# Antibody swaps at the surface of Rv0028

The target is the uncharacterized protein Rv0028 from Mycobacterium tuberculosis.

Target sequence: TDANPAFDTVHPSGHILVRSCRGGYMHSVSLSEAAMETDAETLAEAILLTADVSCLKALLEVRNEIVAAGHTPSAQVPTTDDLNVAIEKLLAHQLRRRNR

Starting antibody Fv, numbered sequentially along each chain: VH: QVQLVESGGGVVRPGRSLRLSCAASGFTFSDFGMNWVRQAPGKGLEWVAYISDDGSSKYYRDSVKGRFTISRDDSKNTLYLQMNSLRTEDTAVYYCARLLEILNLVGHNIDESNVWGLGTTVTVSS VL: DIVMTQSPLSLSVTPGEPASISCRSSQSLDESDDAILLDWYLQKPGHSPQLLIYLVSFRASGVPDRFSGSGSGTEYTLKISRVEAEDVGVYYCMQNTEWPITFGQGTKLEIK

Co-folded model of the target and the binder:
């Protein structure tokens, strides 16, 4: 069994994967060859939006564990609303390859 | 724990019917489109049918159109495959599966987005 | 229907040596700006298929980094940099860019 579950998010283009560890720390960023053809500013924005969702998925798992243990999460622990906002921002983002 | 468990397989004669069930647990079943994939003895994988998360879209491989019907009951977390007019070439292990869809990878983890059952065996023989 | 053609259909590999499996589609899988829905599965003997690589090149969770995928257009490749005994089974490519979803014929990998 994995000691530190992976929390993956893929950019809607299918060209960027961000994986986070439990606790919201980034594990890795993986890019397709096509992502490397995108201008640096667009690529950076895409990575950050994808990472934000990945991190929030990991933090929501911590929230769920706190609730399952019978405790009230602190106000600093993200909520499902925080995740949904991040998902909507990510879904609105377009990644355009230079050759297409 | 994410799980898909198929049932309803058996041995039947050609022309008969079977209904397969796939019980889902450990995830929000209504969020996902679902598939049936089959594998004849000693052969490769063959996609059979798909149903969208809200049930509004269904797709079938040509060889089963008109004979098989995919359906879902979200209140029971169950996927179904009604197989009518069975033929010997339908003999296979039938898997219930969640196959990857991009939107699921945005809102869900990969472990939830690709899941296969253990399969149920259908044998059609005279 | 998009026909997926794998090569080779069978491989016998000495442990520690590399392996390469190709998958060719009858039409391009990357004709739009959308994601390339090309996945690789391993079916170990007696088991259900398990996802190895998705969207051409992304490793599924828990898959060792000796597995890599690449390709574009009609040509896609799965590589194993150092084959291990646990890699035995049948490898399938699968496209989900248009209906019907189709698999390659499978490539059986065995250890010498």
């Amino acid at each position: 069994t994995d000691a530190n579950p992976a929390f993956d998010t893929v950019h809607p283009s299918g060209h960027i994967l961000v994986r986070s560890c439990r606790g919201g720390y980034m594990h890795s960023v993986s890019l397709s060859e096509a992502a490397m053809e995108t201008d640096a500013e667009t690529l950076a924005e895409a990575i950050l939006l994808t990472a934000d969702v990945s991190c929030l998925k990991a933090l929501l798992e911590v929230r769920n564990e706190i609730v399952a243990a019978g405790h009230t999460p602190s106000a600093q622990v993200p909520t499902t609303d925080d995740l949904n906002v991040a998902i909507e921002k990510l879904l609105a983002h377009q990644l355009r390859r230079r050759n297409r | 724990q994410v799980q898909l468990v198929e049932s309803g397989g058996g041995v039947v004669r050609p022309g008969r019917s079977l209904r397969l069930s796939c019980a889902a647990s450990g995830f929000t079943f209504s969020d996902f489109g679902m598939n049936w994939v089959r594998q004849a003895p000693g052969k490769g994988l063959e996609w059979v049918a798909y149903i969208s998360d809200d049930g509004s879209s269904k797709y079938y491989r040509d060889s089963v159109k008109g004979r098989f019907t995919i359906s879902r009951d979200d209140s029971k977390n169950t996927l179904y495959l009604q197989m009518n007019s069975l033929r010997t070439e339908d003999t296979a292990v039938y898997y219930c599966a969640r196959l990857l869809e991009i939107l699921n990878l945005v809102g869900h983890n990969i472990d939830e987005s690709n899941v296969w059952g253990l399969g149920t065996t259908v044998t059609v023989s005279s | 229907d998009i026909v997926m053609t794998q090569s080779p259909l069978s491989l016998s590999v000495t442990p520690g040596e590399p392996a390469s499996i190709s998958c060719r589609s009858s039409q391009s899988l990357d004709e739009s700006d959308d994601a390339i829905l090309l996945d690789w599965y391993l079916q170990k003997p007696g088991h259900s298929p398990q996802l190895l690589i998705y969207l051409v090149s992304f490793r599924a969770s828990g898959v060792p980094d000796r597995f890599s995928g690449s390709g574009s257009g009609t040509e896609y490749t799965l590589k194993i940099s150092r084959v291990e005994a646990e890699d035995v089974g049948v490898y399938y490519c699968m496209q989900n860019t248009e209906w019907p979803i189709t698999f390659g014929q499978g490539t059986k990998l065995e250890i010498k």

Every structure and binding outcome here comes from computation rather than experiment.

## The light-chain loops and the rim

Will VH S113T with VL E31D and S32D, all at positions without steady target contact, let the binder engage more strongly?

No, it is predicted to bind about as strongly, so the starting design remains the current lead. The new side chains find no steady partner either, which probably explains the indifference.

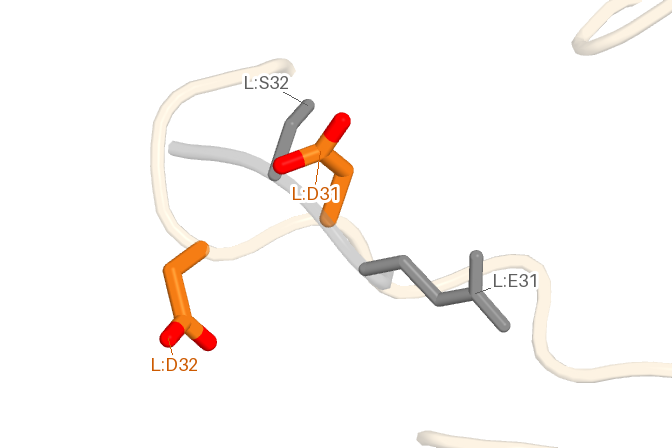
VL S32D and E31D appear with the old binder laid onto the new pose, old side chains gray and new ones orange, and no target residue (blue in close-ups) near enough to draw. Each close-up shows one of several predicted models, with close polar atoms joined by dashes; only those that persist from model to model count as bonds in the text.

Does binding survive VL A60Q intact, where the CDR-L2 alanine only grazes target R19?

Yes, predicted binding is intact, though the swap is not kept. Glutamine also just brushes R19, so its extra reach appears to go unused.

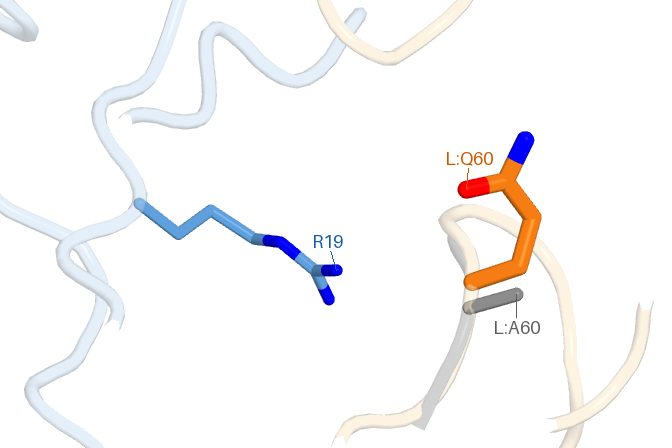
VL A60Q is shown beside target R19.

Is a colleague right that VL E31D alone, shortening a CDR-L1 glutamate with no steady partner, binds more poorly than the current lead?

No, predicted binding is comparable, and the lead stays. The aspartate remains unengaged. Nearby VL D33 forms salt bridges with target R97 and R100, while VH L105 loses its backbone hydrogen bond with target V10, changes that may offset each other.

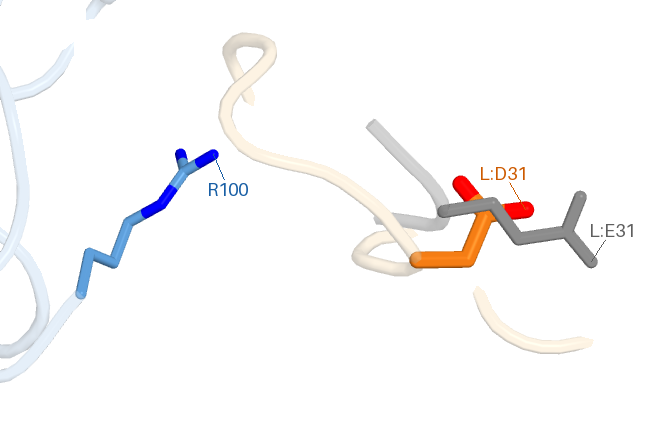
VL E31D is shown with target R100.

What is the expected outcome of VL D30W, which replaces a CDR-L1 aspartate that has no lasting contact?

Binding is likely impaired, and the mutant is dropped. Tryptophan rests against target A34 and R97, but VH V106 loses target L90 and VH N109 loses target F7. Bulk at this edge may disturb how CDR-H3 sits.

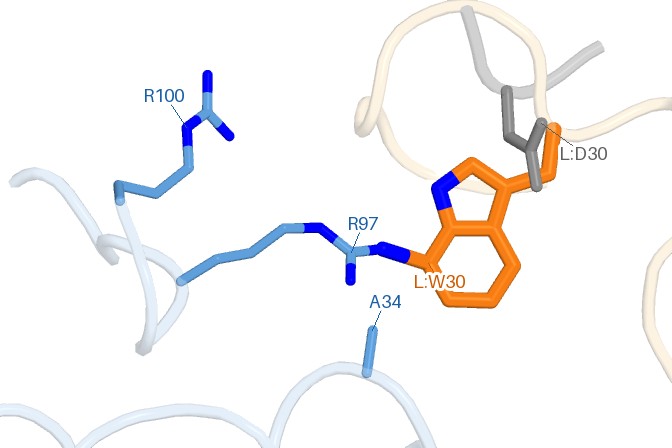
VL D30W is shown with target A34, R97 and R100.

## Around the target's P12 loop

VH I102 in CDR-H3 touches target P12, and VL F58 in CDR-L2 covers target H15, I16, L17 and S30. Will VH I102H with VL F58Y let the binder engage more strongly?

No, predicted binding is weaker, so both swaps are discarded. Tyrosine hydrogen-bonds to the backbone of target G14, H15 and I16, but histidine holds no steady contact. Losing the nonpolar cover on P12 may outweigh the new bonds, although the two effects cannot be separated.

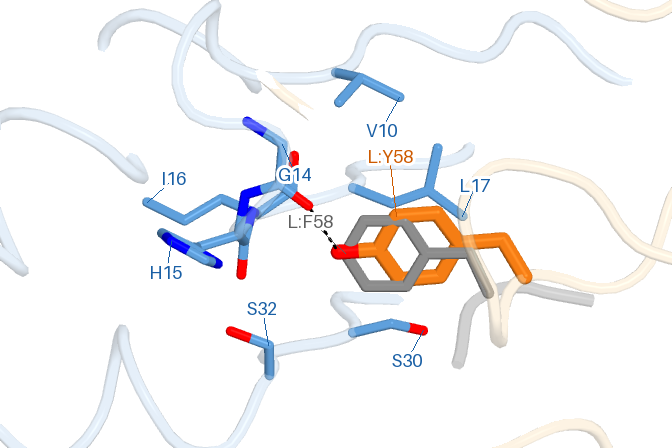
VL F58Y is shown among target V10, G14, H15, I16, L17 and S30.

Does binding survive VH V106I with VL S32E and A35I intact? The valine nestles against target P12, L90 and L91, the serine has no steady partner, and the alanine shares a backbone hydrogen bond with target S13.

No, it is predicted to weaken, and the lead stands. VH I106 trades target L90 for I87, and VL E32 forms a salt bridge with target R100. VL I35 presses on target P12 and S13 without the backbone bond, while VH I102 loses P12. Crowding around this loop is a plausible cause.

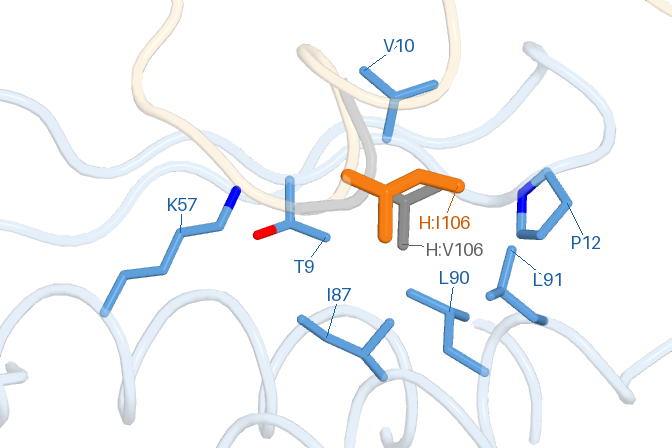
VH V106I is shown with target V10, P12, K57, I87, L90 and L91.

Is it true that VH I102W with VL F58L binds more poorly than the current lead? These replace the isoleucine on target P12 and the ring over target H15, I16, L17 and S30.

Yes, predicted binding is far poorer, and the mutant is rejected. Its placement is too uncertain to read contacts from. Tryptophan may be too large beside P12, but the leucine could also contribute.

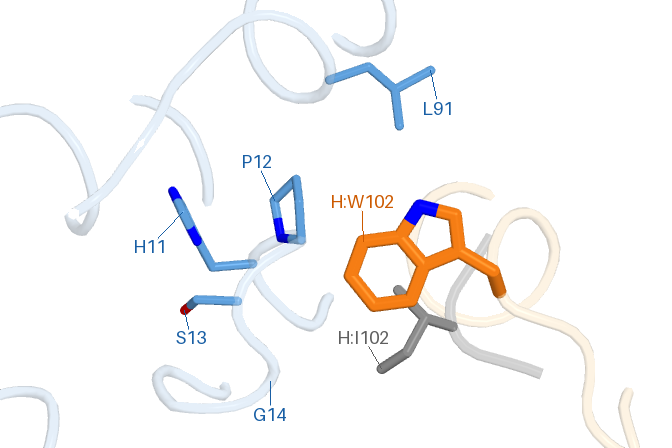
VH I102W is shown with target H11, P12, S13, G14 and L91.

## CDR-H3 and CDR-L1

What should we expect from VH D111Y, at a CDR-H3 aspartate with no steady hold on the target?

Binding is likely improved, and this mutant becomes the current lead. Tyrosine lies against target P5 and F7. Proline and phenylalanine both offer good surfaces for an aromatic ring, which probably accounts for the gain.

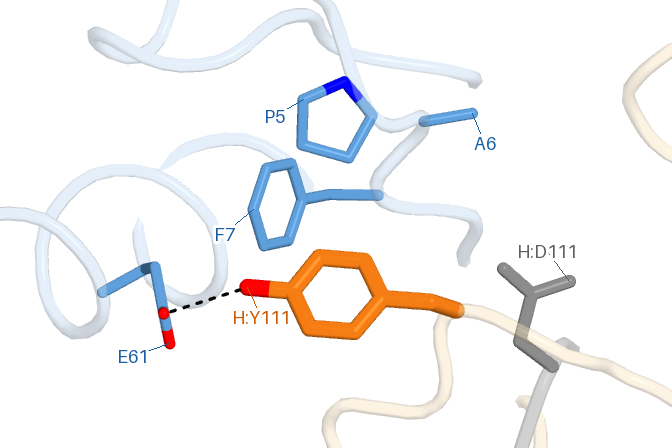
VH D111Y is shown with target P5, A6, F7 and E61.

Will VL D34G, removing a CDR-L1 side chain that skims target S13 and R97, let the binder engage more strongly?

No, it is predicted to bind less strongly, so aspartate stays. Glycine makes only glancing contact with target S13 and H15, and VH Y111 loses target P5. The local contacts explain little, though glycine may loosen the loop.

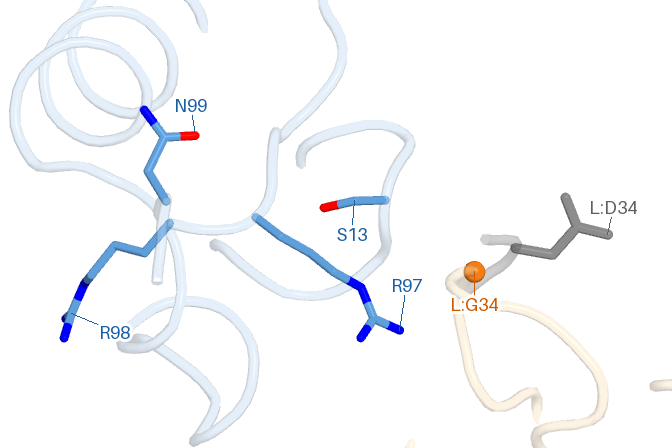
VL D34G is shown with target S13, R97, R98 and N99.

Does binding survive VH S113T alone, at a CDR-H3 serine without a steady partner?

Yes, modelled binding is intact, and the lead is unchanged. Some contacts rearrange elsewhere, but threonine also stays off the target, so its added methyl group seems to matter little.

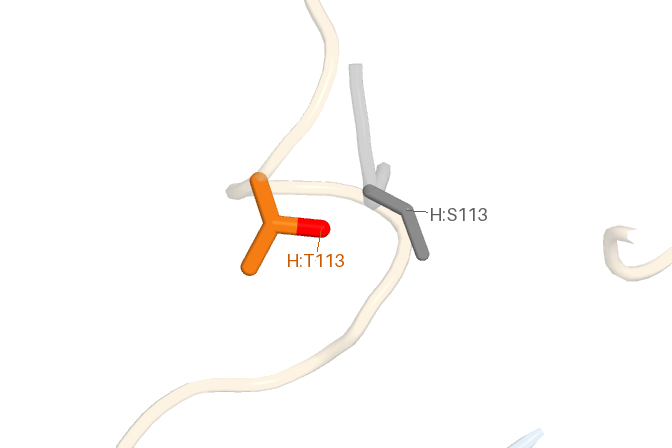
VH S113T is shown with the old binder laid onto the new pose and no target residue close enough to draw.

Is a colleague right that VH G107R with VH Y111D binds more poorly than the current lead? The glycine just brushes target K57 and I87, while the tyrosine lies on target P5 and F7.

No, predicted binding is stronger, making this the current lead. Arginine leans on I87 and forms a salt bridge with E88 in a target helix, while the restored aspartate only grazes target A6. VH G107R is now the sole difference from the start, so it earns the credit, probably by reaching a surface that glycine cannot cover.

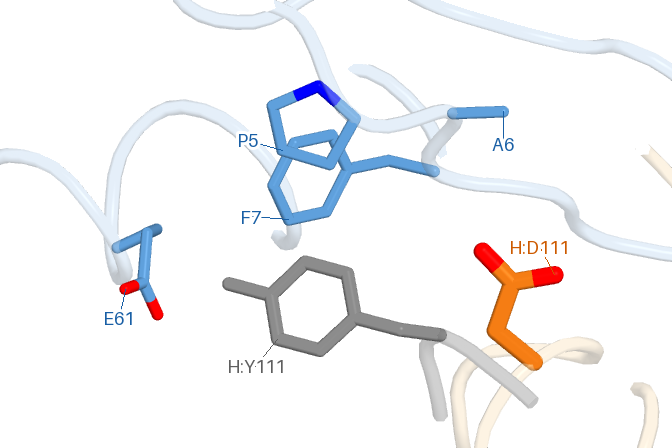
VH Y111D is shown with target P5, A6, F7 and E61.

What is the expected outcome of VH H108D with VL A35L, where the old residues hydrogen-bond through their backbones to target K57 and S13, respectively?

Binding is likely impaired, and neither swap is kept. VH D108 retains the K57 bond, but VL L35 bonds to target G14 instead of S13 and sits against G14 and L17. The binder shifts, and VH V106, VL L55 and VL F58 each lose a contact. A larger residue at VL 35 is again a suspect, though the added negative charge may matter too.

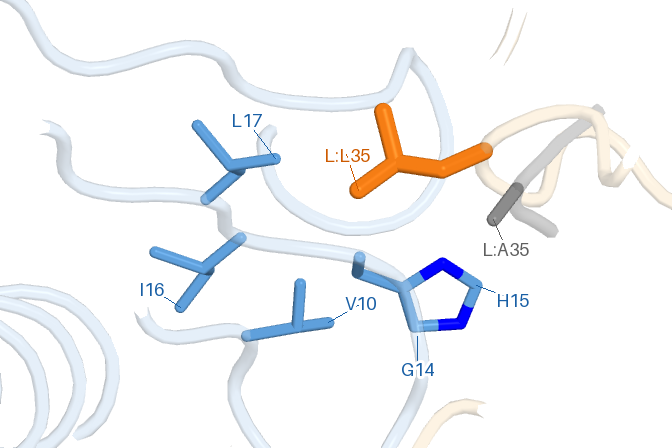
VL A35L is shown with target V10 and G14 through L17, with the old binder laid onto the new pose.

## CDR-L2 and its partners

Will VH V106T with VL F58Q and R59K let the binder engage more strongly? The valine touches target P12, L90 and L91, the phenylalanine spans target H15 through L17, S30 and L31, and the arginine's backbone bonds to target R19.

No, predicted binding is about as strong, and the lead stays. VH T106 keeps L90 and L91 and hydrogen-bonds to the backbone of target V10. VL Q58 retains only L17, while VL K59 keeps the R19 bond but brings like charges close. The new bond may compensate for lost packing.

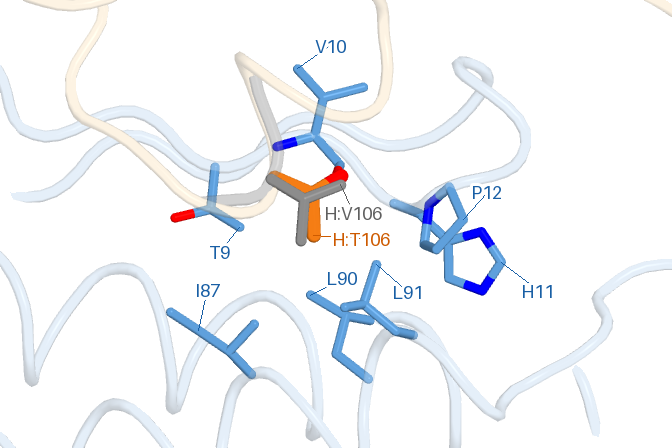
VH V106T is shown with target V10, P12, I87, L90 and L91.

Does binding survive VL Y54I, S57Q and S61Y intact? The old contacts are all faint: the framework tyrosine with target D8, V10 and L17, VL S57 with target S32, and VL S61 with target A6 and R19.

Yes, and it is predicted to improve, so all three enter the current lead. VL Q57 hydrogen-bonds to the backbone of target L31 and touches S32, VL Y61 covers target N4, P5 and A6, and VL I54 only grazes target V10. VH N109 and I110 also gain hydrogen bonds with target D8. Either broader coverage or better seating of CDR-H3 could explain the gain.

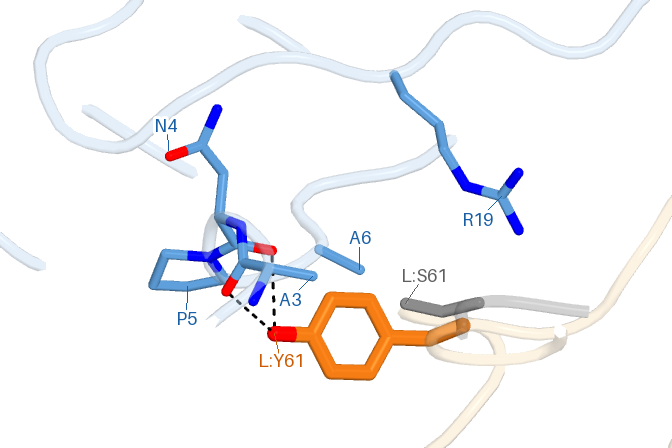
VL S61Y is shown with target A3, N4, P5, A6 and R19.

Is it true that VH R107I with VL Y61S binds more poorly than the current lead? The arginine engages target I87 and E88, and the tyrosine covers target N4 through A6.

No, computed binding is comparable, and the lead holds. Isoleucine still rests on I87 and adds a backbone bond to target K57, while serine hydrogen-bonds to target D8. Covering I87 may therefore matter more than the salt bridge.

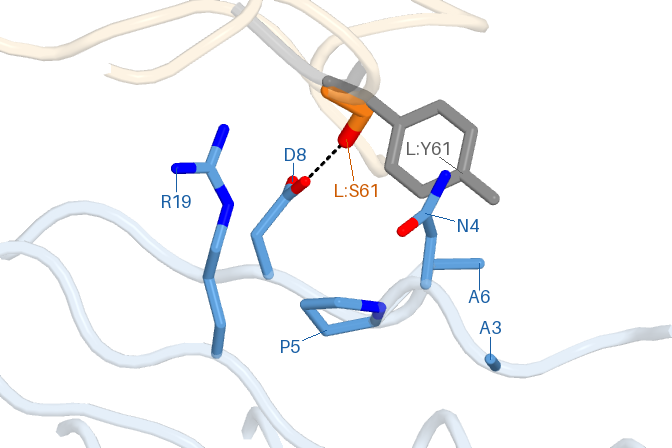
VL Y61S is shown with target N4, P5, A6, D8 and R19.

What should we expect from VL Q57S with Y61S, removing the glutamine at target L31 and S32 and the tyrosine over target N4 through A6?

Binding is likely comparable, and the lead is retained. VL S57 just skims target S32, and VL S61 bonds to target D8. Y54I is the only VL swap remaining, which suggests it supplies much of the earlier gain. Its own faint contact does not explain why, though a smaller side chain might let neighboring loops settle better.

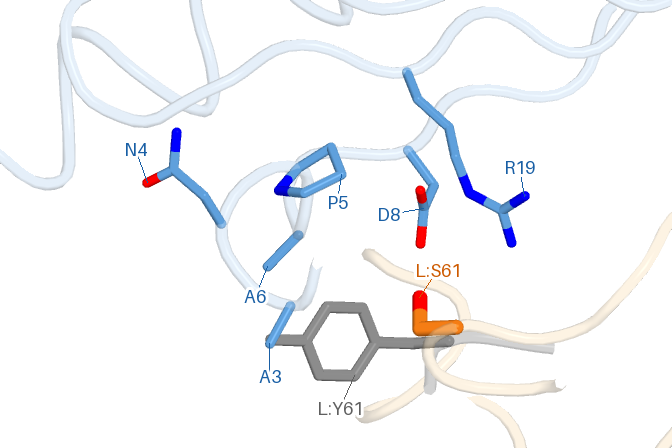
VL Y61S is shown near target A3 through A6, D8 and R19.

Will VL Q57S with VL W99F let the binder engage more strongly? The glutamine meets target L31 and S32, while the CDR-L3 tryptophan has no steady contact.

No, it is expected to bind about as strongly, and neither swap is adopted. Neither new residue holds the target, although VL S32 and D33 gain polar contacts with target R97. The glutamine's contacts again look dispensable.

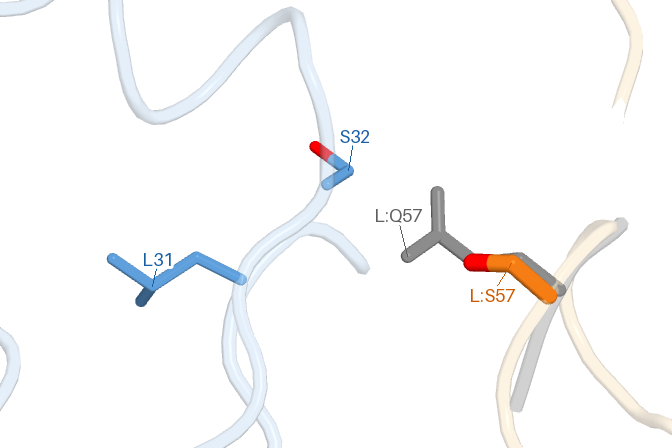
VL Q57S is shown with target L31 and S32.

## The whole interface

The best design carries VH G107R with VL Y54I, S57Q and S61Y. It has a confidently modelled interface and is predicted to bind far better than the start.

Final sequence: VH: QVQLVESGGGVVRPGRSLRLSCAASGFTFSDFGMNWVRQAPGKGLEWVAYISDDGSSKYYRDSVKGRFTISRDDSKNTLYLQMNSLRTEDTAVYYCARLLEILNLVRHNIDESNVWGLGTTVTVSS VL: DIVMTQSPLSLSVTPGEPASISCRSSQSLDESDDAILLDWYLQKPGHSPQLLIILVQFRAYGVPDRFSGSGSGTEYTLKISRVEAEDVGVYYCMQNTEWPITFGQGTKLEIK

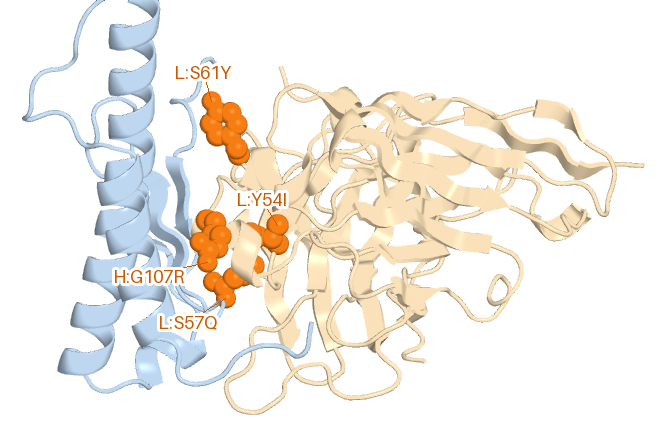
The final complex is shown with the target pale blue, the binder pale orange and side chains that differ from the start as orange spheres.

What does Rv0028 want from a binder?

The predictions favor compact, largely nonpolar residues around target V10, P12, L90 and L91, supplied by VH I102, L105 and V106 and VL L55. Backbone hydrogen bonds tie CDR-H3 to target D8, V10 and K57. VL F58 covers target H15 through L17 and S30, although one mutant tolerates glutamine there alongside threonine at VH 106.

They also favor a side chain at VH 107 that reaches target I87, either arginine or apparently isoleucine, and isoleucine over tyrosine at VL 54. Tyrosine at VH 111 helps the starting design by meeting target P5 and F7, but is untested alongside VH R107. VL Q57 and Y61 appear optional.

The predictions disfavor tryptophan at VL 30 and glycine at VL 34. Histidine or tryptophan at VH 102 and bulkier residues at VL 35 also look worth avoiding, though that evidence comes only from combined swaps. Extra salt bridges to the target's C-terminal arginines come with no predicted gain.